# Reading a nanobody interface on TusB/DsrH

The surface this nanobody covers on TusB/DsrH, a sulfur relay protein from Gammaproteobacteria, spans a glycine-containing loop, a short helix, neighboring strands and a second helix that carries charged side chains. Every structure and outcome here is computed, and none has been confirmed by experiment.

Target sequence: MSLVSEGTLHCLSASPGSPVARRLLTQVDGGQPVLLLGRAVILAAASHPDLPQWIASGAALYALEEDLQAYAVSEPGPGVTRASYADWVALSERYPTQTLWR

Starting nanobody: QVQLVESGGGLVQAGGSLRLSCAASGFTASSHPMRWYRQAPGKEREWVAAILSARDNTYYADSVKGRFTISRDNAKNTVYLQMNSLKPEDTAVYYCNVRRRINKLGYTSYWGQGTQVTVSA

Modelled complex:
């Protein structure tokens, strides 16, 4: 059971395929939010080979718009939500605990 | 109202097979990724398999790849997990899951009650 006020926002800034990213992938439940930051946003590319596994695992994927631009990810794949900084604030209010995976 | 009901669990000897069913109501199962998870006693719940909505692409955890097959019958609004070559390590309660978007930033997860699978040596 998932309650909005008791949830955690998982923030991933480690490279896709890194040991840190793999540990997070094994720990997310269906619907748990994962915000991709920094170089982690490369995972969001529609062609990225790891993206289908993350979608299949049930993670709710968000990617920070500013970082998508910085890493030239112009078309995030299906199942990835573009997130503005304002969206990040809204996620932080919805999920008051944040864990950084770097 | 979204509801998921799992069935088909039971006791089976190692090497045997079982087919689990997840009957969905309150939404169209073919329009959403559908997933199986399992939880063994004293362990964290783990993802097992998924079938995505477009083109019915399927994905599996490494521990079950080649032995389990997820499928969907759209006419019955039902997702299946065919489990072959079962091992004692597959013993767990198996759960069906769907995640539904409620707004741009929000998802709600729905889970069934689970069905017990016990694999004896």
């Amino acid at each position: 059971m998932s309650l909005v006020s008791e949830g955690t926002l998982h923030c991933l800034s480690a490279s896709p395929g890194s040991p840190v990213a793999r540990r997070l992938l094994t720990q997310v439940d269906g619907g748990q939010p994962v915000l991709l930051l920094g170089r982690a946003v490369i995972l969001a590319a529609a062609s990225h080979p790891d993206l289908p596994q993350w979608i299949a695992s049930g993670a709710a994927l968000y990617a920070l718009e500013e970082d998508l631009q910085a890493y030239a990810v112009s078309e995030p794949g299906p199942g990835v939500t573009r997130a503005s900084y304002a969206d990040w604030v809204a996620l932080s209010e919805r999920y008051p605990t944040q864990t950084l995976w770097r | 109202q979204v509801q998921l009901v799992e069935s088909g669990g039971g006791l089976v000897q190692a090497g045997g097979s079982l087919r689990l069913s997840c009957a969905a109501s309150g939404f169209t199962a073919s329009s959403h990724p559908m997933r199986w998870y399992r939880q063994a006693p004293g362990k964290e719940r783990e993802w097992v398999a998924a079938i995505l909505s477009a083109r019915d692409n399927t994905y599996y955890a490494d521990s079950v790849k080649g032995r389990f097959t997820i499928s969907r019958d759209n006419a019955k609004n039902t997702v299946y997990l065919q489990m072959n070559s079962l091992k004692p390590e597959d013993t767990a309660v198996y759960y069906c899951n769907v995640r539904r978007r409620i707004n741009k930033l929000g998802y709600t997860s729905y889970w069934g009650q689970g069905t017990q699978v016990t694999v004896s040596a």

Residues are numbered sequentially along each chain, not by an antibody scheme. All mutations are in the binder, and each candidate is built on and compared with the running best, initially the starting nanobody.

## CDR2 and CDR3 at the two helices

What does Y59->K do in CDR2?

Result: It is predicted to impair binding. Binder Y59 rests against target P52 and A56, whereas the lysine variant cannot be placed with confidence. A broad ring probably covers these small nonpolar residues better than a flexible, charged chain.

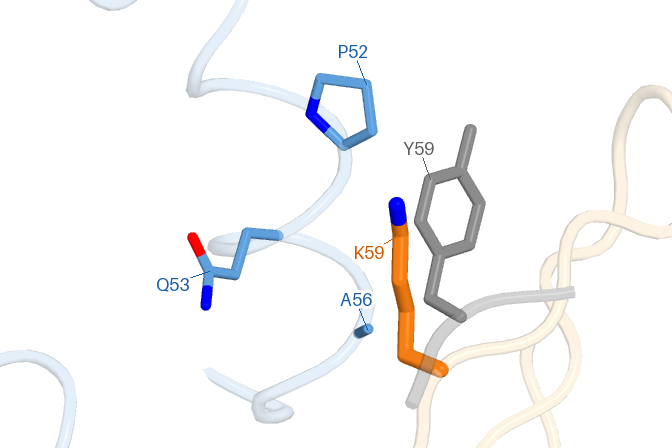
Y59->K beside target P52, Q53 and A56, with the old side chain gray, the new one orange and target residues blue. Only one of the repeated predictions is pictured each time, with dashes for its possible hydrogen bonds; a bond that most other predictions lack is treated as absent in the text.

How does L105->R fare in CDR3?

Result: The calculation disfavors it. Binder L105 lies against target Y62, D87 and L91, and its backbone hydrogen-bonds to Y62. Arginine might seem a partner for target D87, but no reliable pose emerges, suggesting that this spot prefers nonpolar packing.

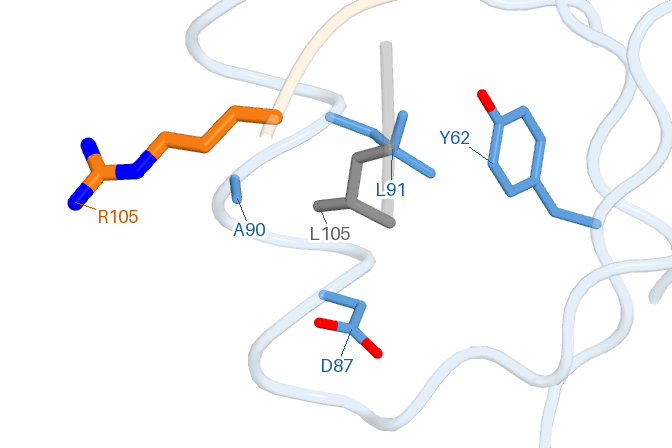
L105->R laid onto the earlier design's pose, with target Y62, D87, A90 and L91.

What about a negative charge in CDR2, Y59->E?

Result: This candidate scores below the running best, with no dependable pose. Since both charges fare worse than tyrosine, the likely cost is losing the ring over target P52 and A56. The starting nanobody remains the running best.

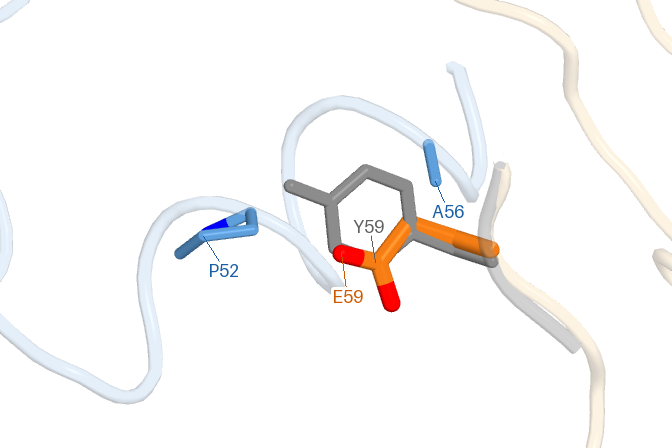
Y59->E near target P52 and A56.

## CDR3 along the loop and strands

Does N97->Y, at the base of CDR3, make a difference?

Result: It is predicted to be neutral and is not kept. Binder N97 has no steady contact, while tyrosine touches target G30 and hydrogen-bonds to the backbone of G31. Added contacts need not mean a better design.

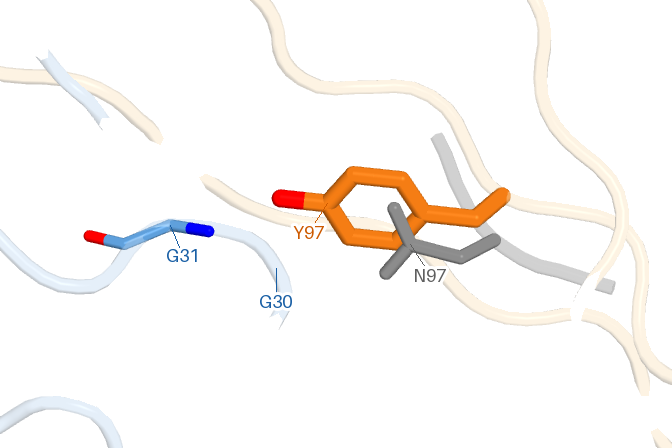
N97->Y with target G30 and G31.

What follows from R99->V in CDR3?

Result: The calculation favors it, and it joins the running best. Binder R99 touches target G31 and hydrogen-bonds to the backbone of G58 and A59. Valine gives up those bonds and sits against target G30 and G31. Glycines leave the backbone exposed, so a compact side chain may fit more closely here.

Neighbors adjust too. Binder Y107 gains packing on target Y62 and a hydrogen bond to T81, binder Y37 reaches target D29, and binder W47 loses packing on target A56 and S57.

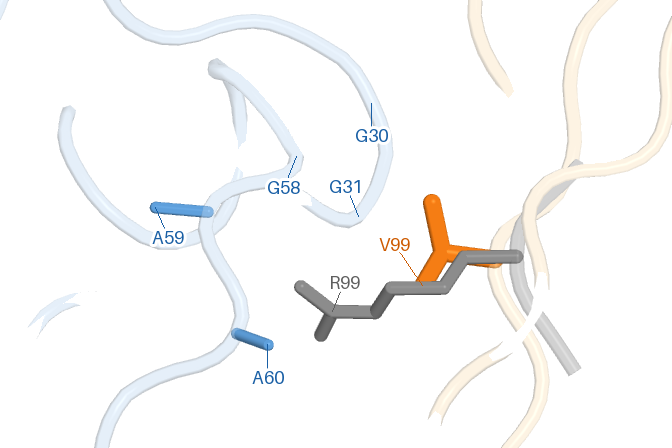
R99->V among target G30, G31, G58, A59 and A60.

How is R101->F, further along CDR3, received?

Result: It is predicted to be strongly deleterious. Binder R101 only grazes target T81, yet phenylalanine leaves the complex without a trustworthy pose. So slight a contact does not explain the loss; the arginine may support the loop's shape.

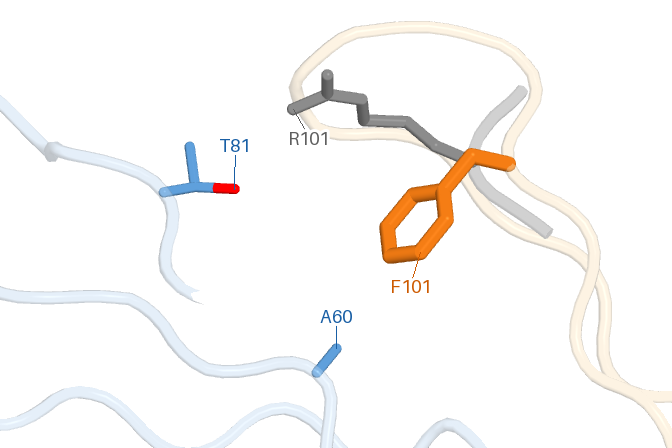
R101->F near target A60 and T81.

## The short helix and the flanks of CDR3

What happens with L52->I + S109->G, in CDR2 and CDR3 respectively?

Result: The pair scores below the running best and is dropped. Binder L52 covers target P52, I55 and A56, while isoleucine misses I55. Binder S109 hydrogen-bonds to the backbone of target G30, which glycine merely brushes. Binder V99 gains contact with target G58. This candidate cannot tell us how the cost divides between the mutations.

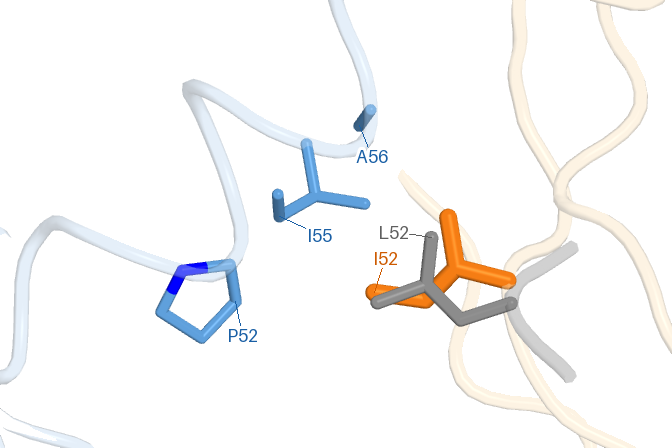
L52->I beside target P52, I55 and A56.

What does G106->D bring to CDR3?

Result: It is predicted to improve binding and is carried forward. Binder G106 hardly reaches target Y62 and R94, whereas aspartate forms a salt bridge with R94. Binder K104 also gains packing on target T81. Pairing an acid with a nearby arginine plausibly accounts for the gain.

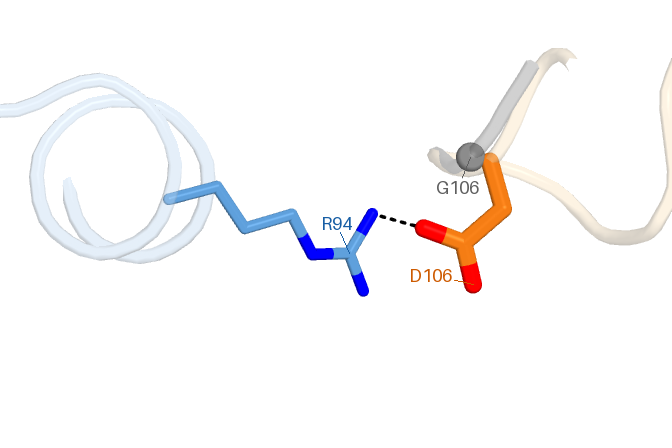
G106->D with target R94.

Where does L52->V leave CDR2?

Result: The calculation disfavors it. Of target P52, I55 and A56, valine reaches only A56, and binder W47 loses its hydrogen bond to that residue's backbone. Valine is nonpolar like leucine, but apparently too short to span the patch.

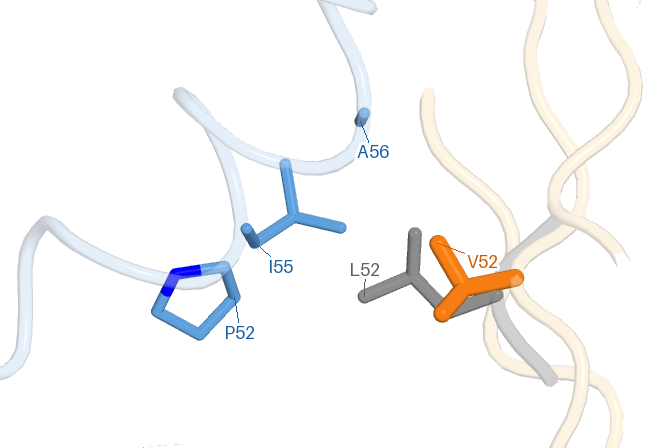
L52->V facing target P52, I55 and A56.

And a longer side chain there, L52->R?

Result: It scores far below the running best, and the variant has no convincing pose. Arginine has reach, but would bring a charge onto the nonpolar patch that leucine covers. Both shape and chemistry seem to matter, and binder L52 stays.

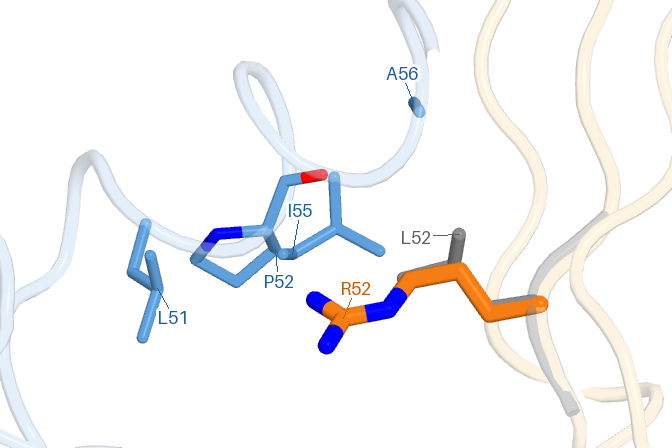
L52->R laid onto the earlier design's pose, with target L51, P52, I55 and A56.

## Contacts and margins across the CDRs

What comes of H32->N + T108->R, in CDR1 and CDR3 respectively?

Result: The pair is predicted to be beneficial, and both mutations enter the running best. Neither position touches the target steadily, before or after. The contacts offer no explanation, and neither mutation can be credited alone.

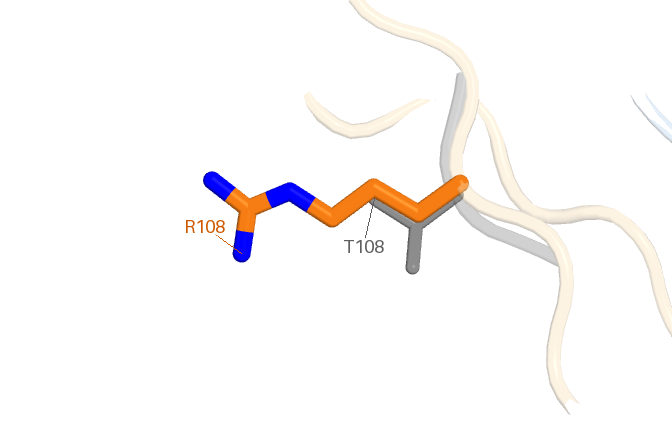
T108->R, with no target residue close enough to draw.

How does S109->G behave by itself in CDR3?

Result: It is predicted to impair binding. The hydrogen bond from binder S109 to the backbone of target G30 disappears, leaving faint contact with G30 and G31, and binder L52 slips off target P52. The serine hydroxyl appears useful, and its loss may also have contributed when paired with L52->I.

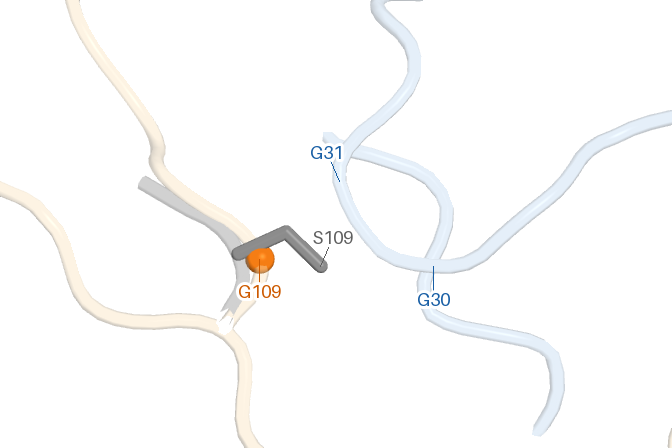
S109->G beside target G30 and G31.

What is the effect of Y107->Q in CDR3?

Result: The calculation strongly disfavors it. Binder Y107 packs against target A60 and Y62 and hydrogen-bonds to T81, while glutamine keeps only the A60 contact. Binder R45 loses its salt bridge to target D29, binder L52 its contact with target P52, and binder L105 its backbone hydrogen bond to target R94.

Binder Y37 gains contact with target D29, and binder R101 a hydrogen bond to target T81, but these evidently do not compensate. The ring may help seat the whole interface.

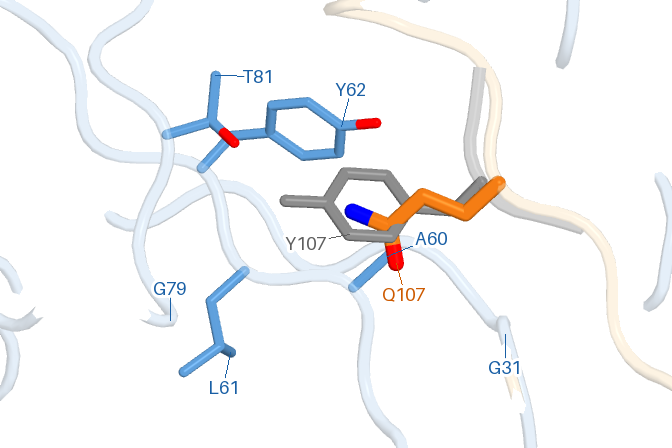
Y107->Q among target G31, A60, L61, Y62, G79 and T81.

What about two CDR3 mutations together, I102->R + Y107->Q?

Result: This candidate falls far below the running best. Binder position 102 has no steady contact as either residue. The glutamine hydrogen-bonds to target Y62 but lacks the ring's packing and its bond to T81.

Binder K104 gains hydrogen bonds to target Y62 and R82, and binder W47 packs against target A56. Meanwhile binder L105 loses its bond to target Y62, and binder L52 leaves target P52 and A56. Y107->Q alone already brings a large drop, and I102->R does not rescue it.

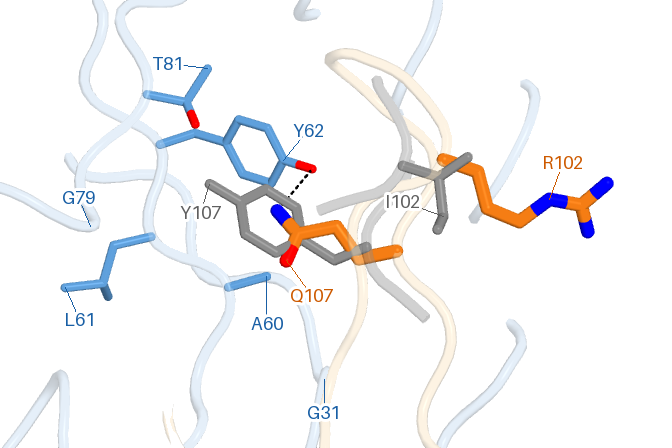
Y107->Q + I102->R, with target G31, A60, L61, Y62, G79 and T81.

Does R55->G matter in CDR2?

Result: It scores about level with the running best and is not adopted. Neither residue contacts the target steadily, which is consistent with a dispensable side chain.

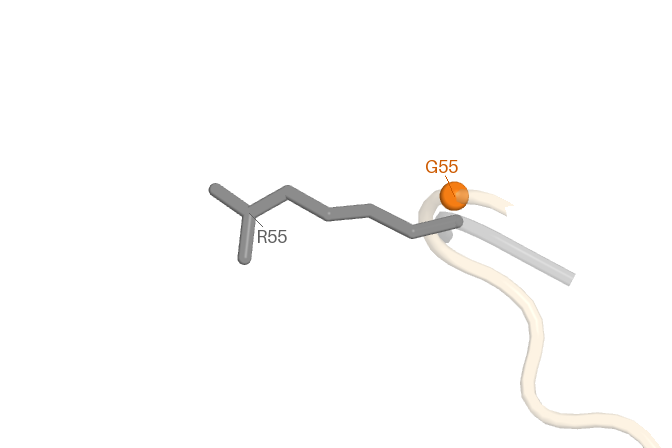
R55->G, with no target residue near enough to show.

How does R35->Y play out in CDR1?

Result: It is predicted to impair binding severely and is discarded. Binder R35 hydrogen-bonds to the backbone of target I55 and A56 and lies against S57 and G58. With tyrosine, the nanobody adopts a different pose and this position meets target P52 instead. Arginine can donate several hydrogen bonds to the carbonyls exposed at a helix end, an anchoring role that tyrosine probably cannot fill.

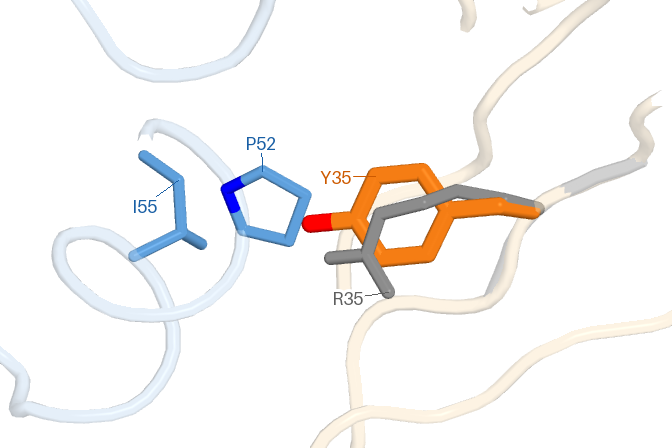
R35->Y, with the old binder laid onto the new pose and target P52 and I55 drawn.

## What the target wants from a binder

The best design overall carries H32->N + R99->V + G106->D + T108->R. It scores far above the start, with a moderately confident predicted interface.

Final nanobody: QVQLVESGGGLVQAGGSLRLSCAASGFTASSNPMRWYRQAPGKEREWVAAILSARDNTYYADSVKGRFTISRDNAKNTVYLQMNSLKPEDTAVYYCNVVRRINKLDYRSYWGQGTQVTVSA

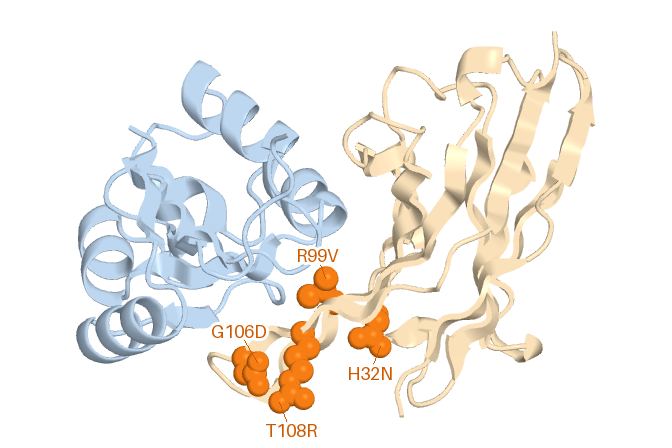
The final complex, with the target pale blue, the binder pale orange and side chains that differ from the start as orange spheres.

At the short helix, the predictions favor binder R35 bonding to the backbone of target I55 and A56, with binder L52 and Y59 covering the nonpolar patch around target P52. At the loop, they favor compact binder V99 against target G30 and G31, with binder S109 supplying a hydrogen bond. Binder Y37, R45 and W47 add polar contacts in the model, though no candidate tests them.

Across the strands and second helix, the calculation favors aromatic binder Y107 on target A60 and Y62, nonpolar binder L105 against target Y62 and L91, and acidic binder D106 opposite target R94. The untested binder K104 pairs with target D87.

The predictions argue against charges at binder positions 52, 59 and 105, and against valine at 52, glycine at 109, glutamine at 107, tyrosine at 35 and phenylalanine at 101. They favor leaving the nonpolar patches covered and placing charge where a partner can reach it.